The target is the bacterial toxin Y4kP.

Target sequence: MSNKCNWSGKALNDLLLIREFIAQDNPKAAVDITKKIVLNVVEQLSRFQNIGRAGRVYGTRELIINNTPYIAIYRVKSNTSEILRVLHSSIKWPDSF

Starting antibody heavy (HC) and light (LC) variable domains, each numbered sequentially: VH: EVQLVESGGGLIQPGGSLRLSCAASGLTLEQEAMHWVRQAPGKGLEWVSVLYPLDVTDYADSVKGRFTISRNNSKNTLYLQMNSLRAEDTAIYYCARDGGLHFDSWGQGTLVTVSS VL: DIQMTQSPSSVSASVGDRVTITCRASQGISNYLAWYQQKPGKAPQLLIYAASTLESGVPPRFSGSGSGTDFTLTITSLQPEDFASYYCQQKYDPAPATFGGGTKVEIK

Here is the predicted structure of the unmutated complex.
């Protein structure tokens, strides 16, 4: 049994797009924010898989990524947290993931 | 079955450089959190570095600025580039997969000896 | 960083003996502690995770207990293959994944 974070392809692409968007103006900030997101998500979910609130999309949970405007959308499957998306808190959310 | 095989260790003089490899099978390195852990002769285990997805990294203070963890996804191989080597870097170096609650897979290690 | 203090550093024991190894964390780590066995020239092998859960294939003579800061690994009837070094590891912080200093179990 393990308490892993698995990052979906969509979540990794979200992070890449966030990094590339910020890097247009500030490459160091892009690296720093990406690092903060990944480390914060891993740290929180490795300790408590259910720490996120119930998600707007059925069957998902939402994790506020501390000191960033981003939210990780995830689901718990067995002892694995599957990270489905990383979205800016101010955008309109998709109907499904 | 997950397998991790380290290579690239050897004898090097202080100030030299060496790159270790960890060839992985039974997993996709791009999706994993991977660690380097070292063990000096007759001593305990010491965490060295981690690589997360999207090349997010962290390092022990003792190696920060000198060591770089990386991967090649097409070869499914993890690397540790070690620069400005010191005698205290002498150790067996292991790669390990982070299983969340423990390291669930380890390689057999590769020996790095740094001496004059 | 979380410091892991492991004791004793070594113990001499005979086949059939009960061996107890302790780990103390410098702060509370809930039950996020793993135990590893390492034989000379080999990589560490997982014995126990989440303080008390045996890894598949690990003999039932091994047990783990504790939570918070104080943790114990017990071998209830030492076998010849159990002469090895043992390490605890905290997994409360994912990096650094700090280890205890190790305990060498030697034949008396």
């Amino acid at each position: 049994m393990s308490n892993k974070c698995n990052w979906s392809g969509k979540a990794l692409n979200d992070l890449l797009l966030i990094r590339e968007f910020i890097a247009q103006d500030n490459p160091k900030a892009a690296v720093d924010i990406t690092k903060k997101i990944v480390l914060n998500v891993v740290e929180q979910l490795s300790r408590f898989q259910n720490i996120g609130r119930a998600g707007r999309v059925y069957g998902t949970r939402e994790l506020i990524i501390n000191n960033t405007p981003y939210i990780a959308i995830y689901r718990v499957k067995s002892n694995t947290s599957e990270i489905l998306r990383v979205l800016h808190s101010s955008i309109k959310w998709p109907d499904s993931f | 079955e997950v397998q991790l095989v380290e290579s690239g260790g050897g004898l090097i003089q202080p100030g030299g450089s060496l790159r270790l490899s960890c060839a992985a099978s039974g997993l996709t390195l791009e999706q994993e959190a991977m660690h380097w852990v070292r063990q000096a002769p007759g001593k305990g285990l010491e965490w060295v570095s981690v690589l997360y997805p999207l090349d997010v990294t962290d390092y022990a203070d003792s190696v920060k600025g000198r060591f770089t963890i990386s991967r090649n996804n097409s070869k499914n191989t993890l690397y540790l580039q070690m620069n400005s080597l010191r005698a205290e870097d002498t150790a067996i170096y292991y790669c390990a997969r982070d299983g969340g609650l423990h390291f669930d897979s380890w390689g057999q290690g590769t020996l790095v000896t740094v001496s004059s | 960083d979380i410091q892991m203090t492991q004791s004793p550093s070594s113990v001499s024991a005979s086949v059939g003996d009960r061996v107890t190894i302790t780990c103390r964390a410098s702060q509370g780590i809930s039950n996020y502690l793993a135990w590893y066995q390492q034989k000379p020239g080999k990589a560490p092998q997982l014995l126990i995770y989440a303080a008390s859960t045996l890894e598949s294939g690990v003999p039932p003579r091994f047990s783990g207990s504790g939570s918070g800061t104080d943790f114990t690994l017990t071998i209830t009837s030492l076998q010849p293959e159990d002469f090895a070094s043992y390490y605890c590891q905290q997994k409360y912080d994912p990096a650094p994944a700090t280890f205890g200093g190790g305990t060498k179990v030697e034949i008396k």

Every structure and every effect on binding described here comes from computation, not from an experiment.

## Round 1: HC positions 97 and 100

What happens when the HC takes two replacements in CDR-H3, R to Y at position 97 and G to Q at position 100? The pair is predicted to be severely damaging, so the starting design remains the baseline.

HC R97 sits near the target's K4, an awkward meeting of positive charges, while HC G100 only grazes the target's N3. The variant cannot be placed on the target with confidence, leaving no new contacts to interpret. Either replacement, or both, could be responsible.

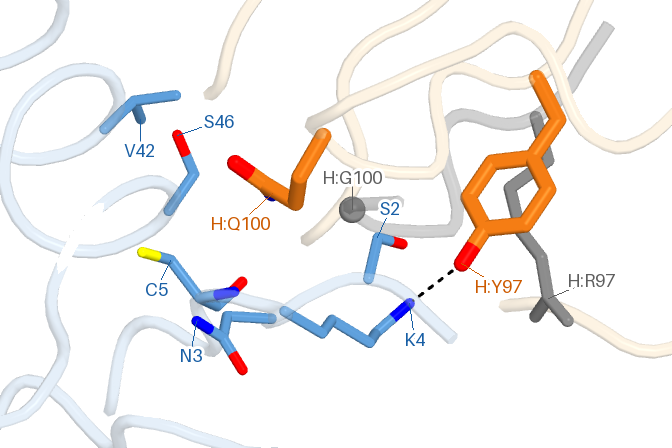
HC R to Y at position 97 and G to Q at position 100 near target S2, N3, K4, C5, V42 and S46, with old side chains in gray, new ones in orange and target residues in blue. Throughout, dashed lines are the polar contacts of just the one model drawn; the text follows the consensus of the predictions, so the two can differ.

## Round 2: HC position 34

How does M to I at position 34, in CDR-H1 of the HC, affect the design? The variant is expected to be a stronger binder and becomes the baseline.

Neither side chain makes steady contact with the target, but the surroundings shift. HC Q31 gains two hydrogen bonds to the backbone of target W7, and HC H102 gains one to the backbone of target M1. Meanwhile, HC L54 loses its backbone hydrogen bond to target R19, and HC V56 leaves target T34. The branched isoleucine may reposition CDR-H1 from within, helping it pair with the target's strand.

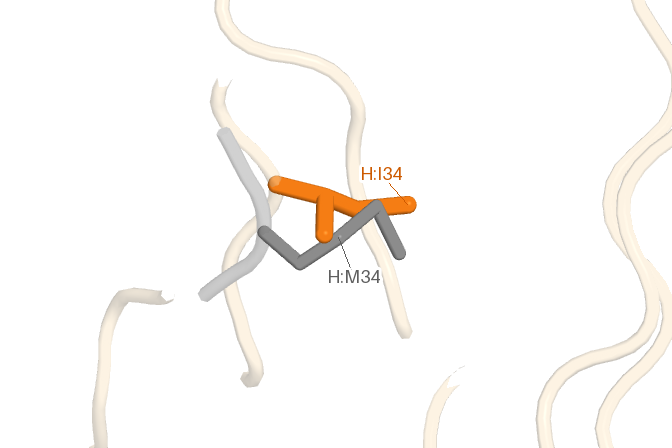
HC M to I at position 34, with no target residue close enough to be drawn.

## Round 3: LC position 32

What about Y to T at position 32, in CDR-L1 of the LC? This replacement is predicted to boost binding, and it is carried forward.

The tyrosine lies against target R47 and hydrogen-bonds to its backbone, whereas the smaller threonine has no lasting target contact. Elsewhere, HC D104 forms a salt bridge with target K4, HC E32 hydrogen-bonds to target N6, and HC L54 meets target L12. Contacts from HC L54 to target R19, HC L101 to target N3 and HC H102 to target M1 disappear. Removing the ring plausibly lets the antibody settle closer against the strand, which could outweigh the losses.

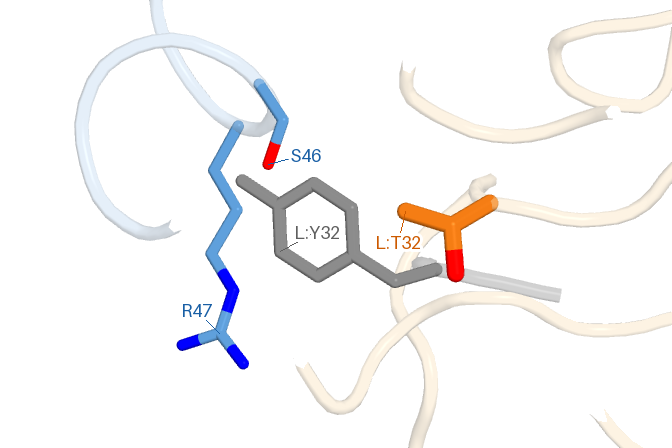
LC Y to T at position 32, beside target S46 and R47.

## Round 4: HC positions 98 and 100

How does CDR-H3 respond to D to G at position 98 together with G to P at position 100 of the HC? By the model, this design is far less likely to bind, and both replacements are dropped.

The original residues make only glancing contact, HC D98 with target K4 and HC G100 with target N3, K4 and S46. No reliable arrangement emerges for the variant. Glycine loosens a backbone and proline restricts it, so the loop may lose its shape, though the two effects cannot be separated.

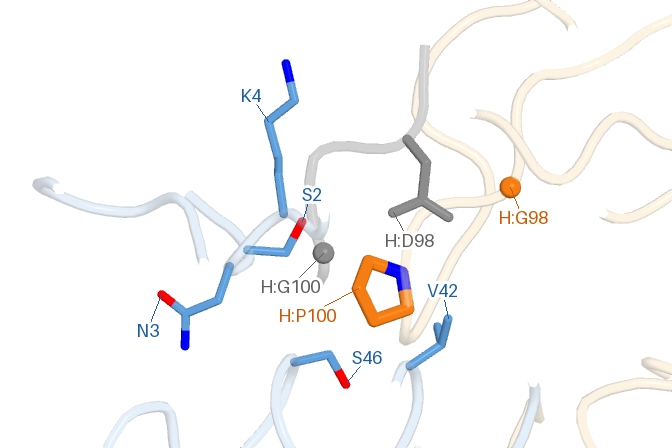
HC D to G at position 98 and G to P at position 100, near target S2, N3, K4, V42 and S46.

## Round 5: HC position 34 and LC position 93

What comes of pairing I to L at position 34 of the HC with D to S at position 93 of the LC? The combination is predicted to be tolerated but offers no clear gain, so the baseline stands.

HC L34, like the isoleucine, has no steady target contact. In CDR-L3, LC D93 brushes target R47, and the serine brushes both E43 and R47. A similar hydrophobic residue at one site and a lightly engaged polar residue at the other seem to change little.

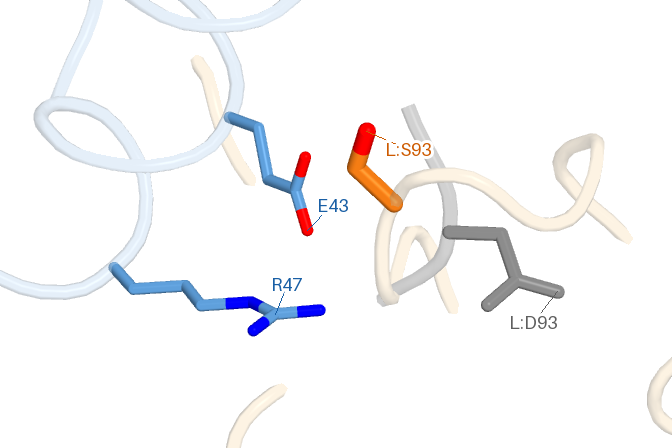
LC D to S at position 93, near target E43 and R47.

## Round 6: HC position 99

What does G to Q at position 99 of the HC do? It is predicted to diminish binding sharply and is set aside.

The glutamine keeps the glycine's backbone hydrogen bond to target S2, and adds packing and a backbone-to-backbone hydrogen bond with target K4. HC E32 also gains a salt bridge to K4, among other new contacts. However, HC Q31 loses both hydrogen bonds to target W7, and HC E30 comes away from target L12. The added bulk may push the target's strand off CDR-H1, a cost the new contacts apparently cannot repay.

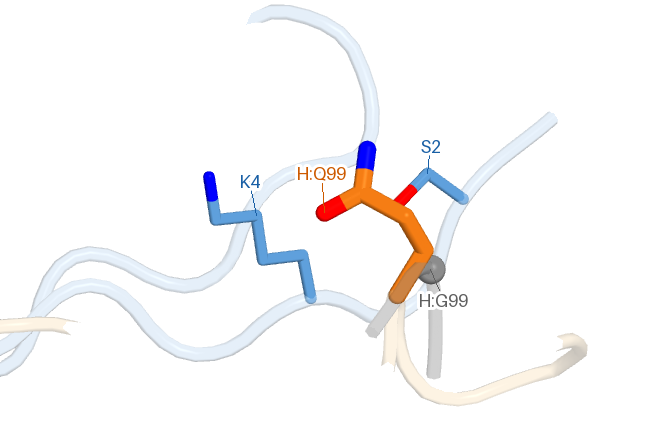
HC G to Q at position 99, beside target S2 and K4.

## Round 7: HC position 54 and LC position 92

Where do L to M at position 54 of the HC and Y to L at position 92 of the LC lead? Together they are predicted to be advantageous, and both enter the baseline.

In CDR-H2, HC L54 rests against target L12, L15, L16 and T34. Methionine keeps L15 and L16 and trades the other two for V38, and its flexible, nonpolar chain may suit this greasy patch between helices. In CDR-L3, LC L92 still leans on target R47, though without the backbone hydrogen bond that LC Y92 makes. Neither replacement is tested alone, so the credit belongs to the pair.

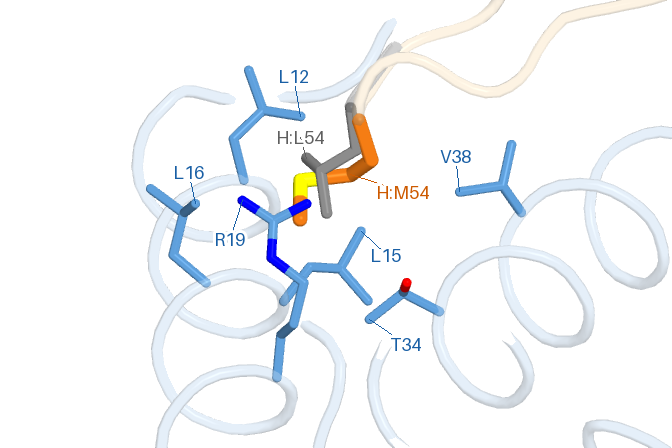
HC L to M at position 54, among target L12, L15, L16, R19, T34 and V38.

## Round 8: HC position 101

Does L to T at position 101 of the HC make a difference? Predicted binding is essentially unchanged, and the leucine stays.

This CDR-H3 residue switches partners, from target S46 with leucine to target S2 with threonine. Packing is also lost between HC M54 and target L16, HC H102 and target S2, and LC Y49 and target M1. The contacts do not explain why those losses cost so little, but a large hydrophobic side chain seems optional here.

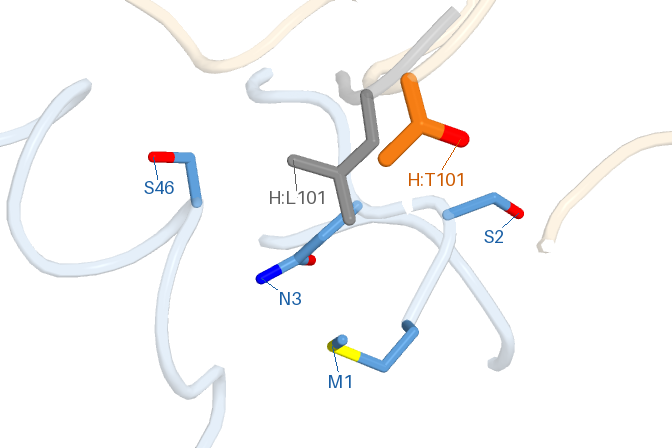
HC L to T at position 101, near target M1, S2, N3 and S46.

## Round 9: LC position 94

What follows from P to L at position 94 of the LC? The result is expected to be a much weaker binder, so the proline is retained.

LC P94, in CDR-L3, nestles against L39 and E43 on a target helix. With leucine, the antibody docks differently, and position 94 meets target L15 instead. Proline probably supplies both a compact packing surface and a rigid backbone that help hold the original orientation.

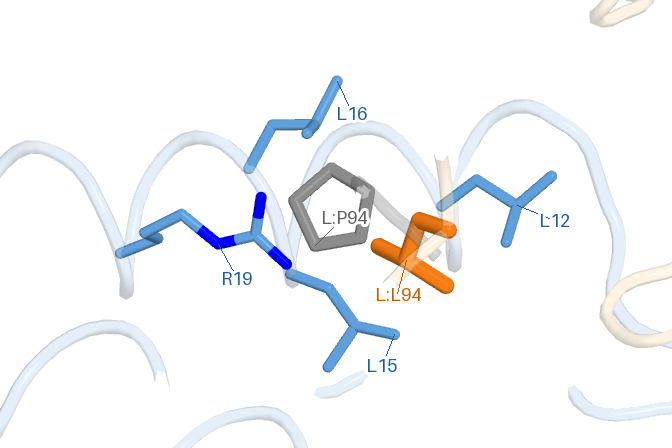
LC P to L at position 94 near target L12, L15, L16 and R19, with the old binder laid onto the new pose.

## Round 10: LC position 93

How does the design fare with D to G at position 93 of the LC? It is about as likely to bind as the baseline, by the model, and the replacement is not adopted.

In the current baseline, LC D93 touches target V42 and hydrogen-bonds through its backbone to target R47. Glycine only skims V42 and S46, but neighboring LC P94 picks up the packing against V42. Together with the serine in round 5, this suggests that the acidic side chain is dispensable.

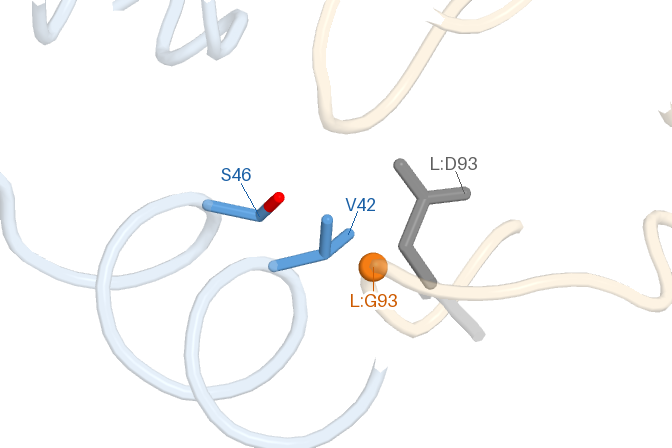
LC D to G at position 93, near target V42 and S46.

## Round 11: HC position 100

What is the effect of G to Y at position 100 of the HC? The model makes binding far less likely, and the glycine stays.

HC G100 has only faint contact with target N3 and K4. Tyrosine presses against target N3, L45 and S46 and forms hydrogen bonds to the backbones of N3 and S46, while LC D93 loses its bond to target R47. The richer local contacts do not account for the outcome. Since the variants carrying glutamine or proline here also fare badly, albeit with second replacements, the loop may need glycine's small size or backbone freedom.

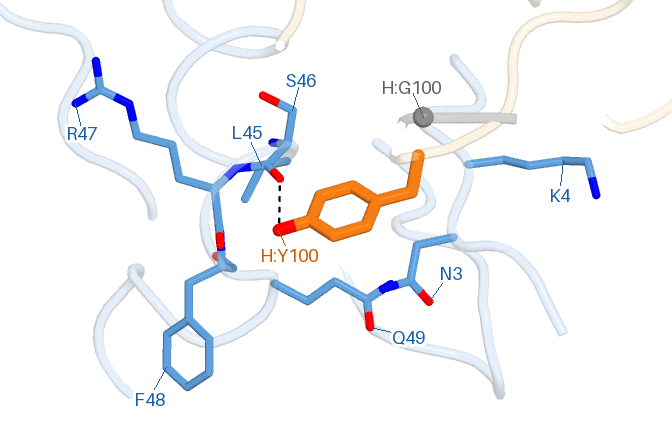
HC G to Y at position 100, among target N3, K4, L45, S46, R47, F48 and Q49.

## Round 12: HC position 98

What does D to T at position 98 of the HC bring on its own? A large drop in binding is predicted, leaving the baseline as it is.

The aspartate's slight contact with target K4 disappears. HC Q31 loses its backbone pairing with target W7, HC Y52 leaves target V42, and HC H102 leaves target S2. New contacts, including a backbone hydrogen bond between HC G99 and target C5, apparently do not compensate. Such scattered changes suggest that HC D98 helps organize CDR-H3.

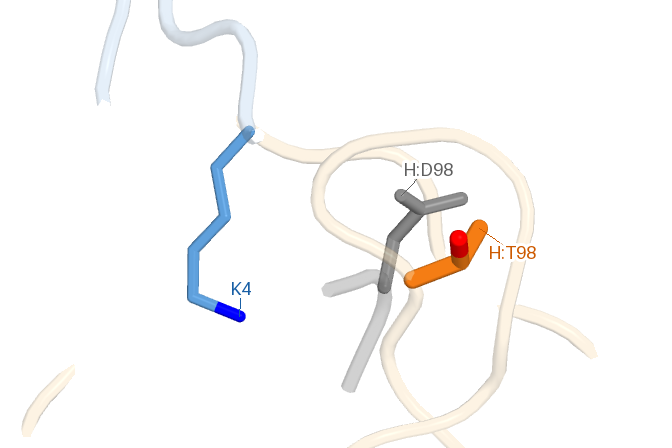
HC D to T at position 98, near target K4.

## Round 13: HC position 98 again

And D to E at position 98 of the HC? This replacement is also predicted to be highly damaging and is discarded.

Glutamate keeps the negative charge but reaches farther, grazing target V42 and S46 instead of K4. LC D93 gains contact with target E43 but loses its hydrogen bond to R47, and LC P94 slips off target L39. Charge alone seems insufficient. The results with glycine, threonine and glutamate all fit a need for aspartate's particular length and geometry.

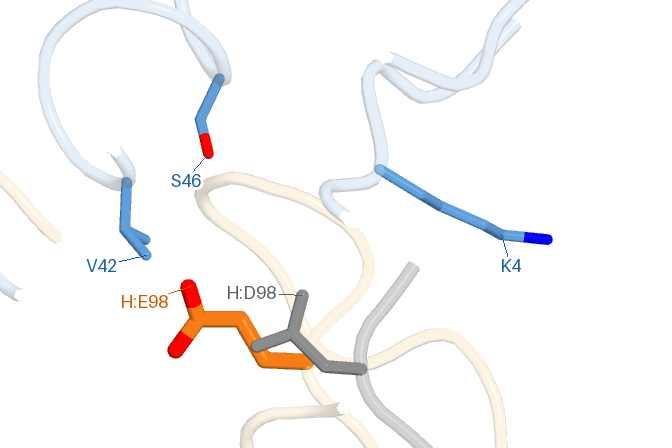
HC D to E at position 98, near target K4, V42 and S46.

## Round 14: HC position 56 and LC position 49

How do V to L at position 56 of the HC and Y to I at position 49 of the LC work together? They are expected to make a far weaker binder, and neither is kept.

HC V56, in CDR-H2, fits against target K35, V38 and L39, while leucine retains only the first two. The framework residue LC Y49 lies against target M1, but isoleucine merely brushes S2. CDR-L3 also loses its hydrogen bond to target R47 and its packing on L39. Both new side chains are hydrophobic, so shape may be the problem, though either could be the main cause.

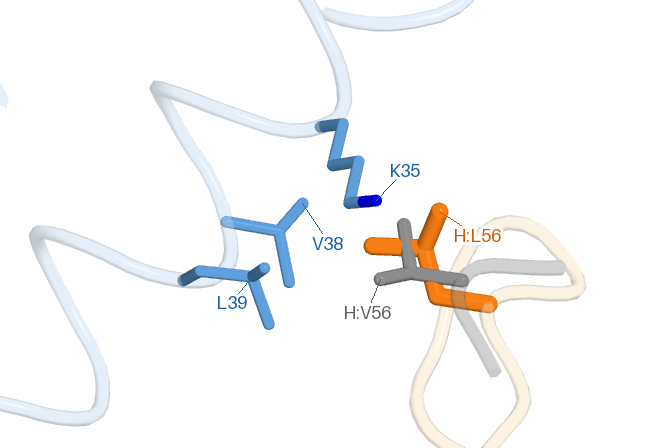
HC V to L at position 56, beside target K35, V38 and L39.

## Round 15: HC position 97

What happens with R to Q at position 97 of the HC? The replacement is predicted to be tolerated, with no clear benefit, and the arginine remains.

Neutral glutamine removes the positive charge beside target K4 and makes only slight contact with it. That might be expected to help, but the repulsion may be minor, perhaps because HC D104 already pairs with the lysine.

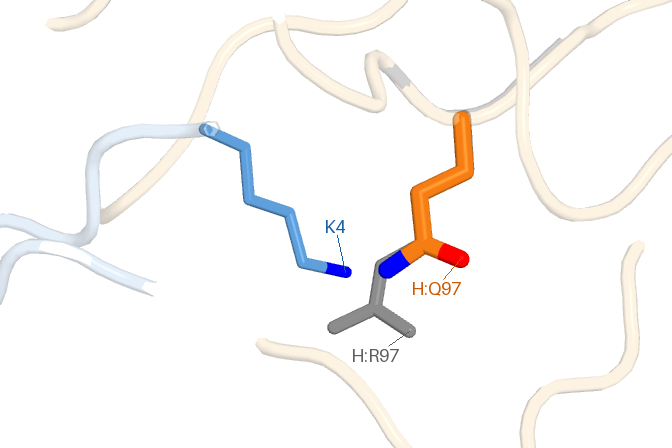
HC R to Q at position 97, near target K4.

## What this target wants

The best design is the baseline set in round 7. It carries M to I at position 34 and L to M at position 54 of the HC, plus Y to T at position 32 and Y to L at position 92 of the LC. Its interface is modelled with confidence, and it is expected to be a much stronger binder than the starting antibody.

Final sequences: VH: EVQLVESGGGLIQPGGSLRLSCAASGLTLEQEAIHWVRQAPGKGLEWVSVLYPMDVTDYADSVKGRFTISRNNSKNTLYLQMNSLRAEDTAIYYCARDGGLHFDSWGQGTLVTVSS VL: DIQMTQSPSSVSASVGDRVTITCRASQGISNTLAWYQQKPGKAPQLLIYAASTLESGVPPRFSGSGSGTDFTLTITSLQPEDFASYYCQQKLDPAPATFGGGTKVEIK

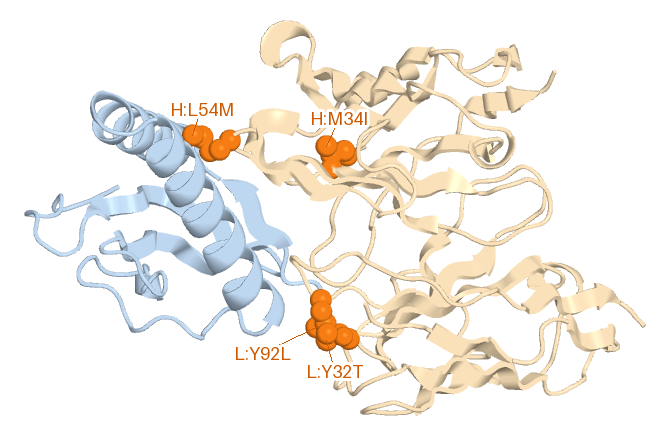
The whole final complex, with the target in pale blue, the binder in pale orange and side chains that differ from the start as orange spheres.

The predictions favor well-fitted nonpolar side chains against the target's helices. HC Y52, M54 and V56 cover target L15, L16, K35, V38, L39 and V42, while LC P94 sits against L39 and E43 and LC L92 against R47. Along the target's strand, they favor polar partners: HC Q31 bonding to the backbone of W7, HC E32 to N6, and the acidic HC D104 to K4. HC P53 adds packing on W7, and LC Y49 on M1.

Residues with little direct contact matter too. The model prefers isoleucine to methionine at HC position 34, threonine to tyrosine at LC position 32, and aspartate followed by two glycines at HC positions 98 to 100. HC positions 97 and 101 and LC position 93 allow some variation.

The changes the predictions argue against are adding bulk at those glycines, altering HC D98, exchanging LC P94 for leucine, and replacing HC V56 and LC Y49 together. On this target, extra contacts at one residue appear to be worth less than keeping the antibody seated on both the strand and the helices.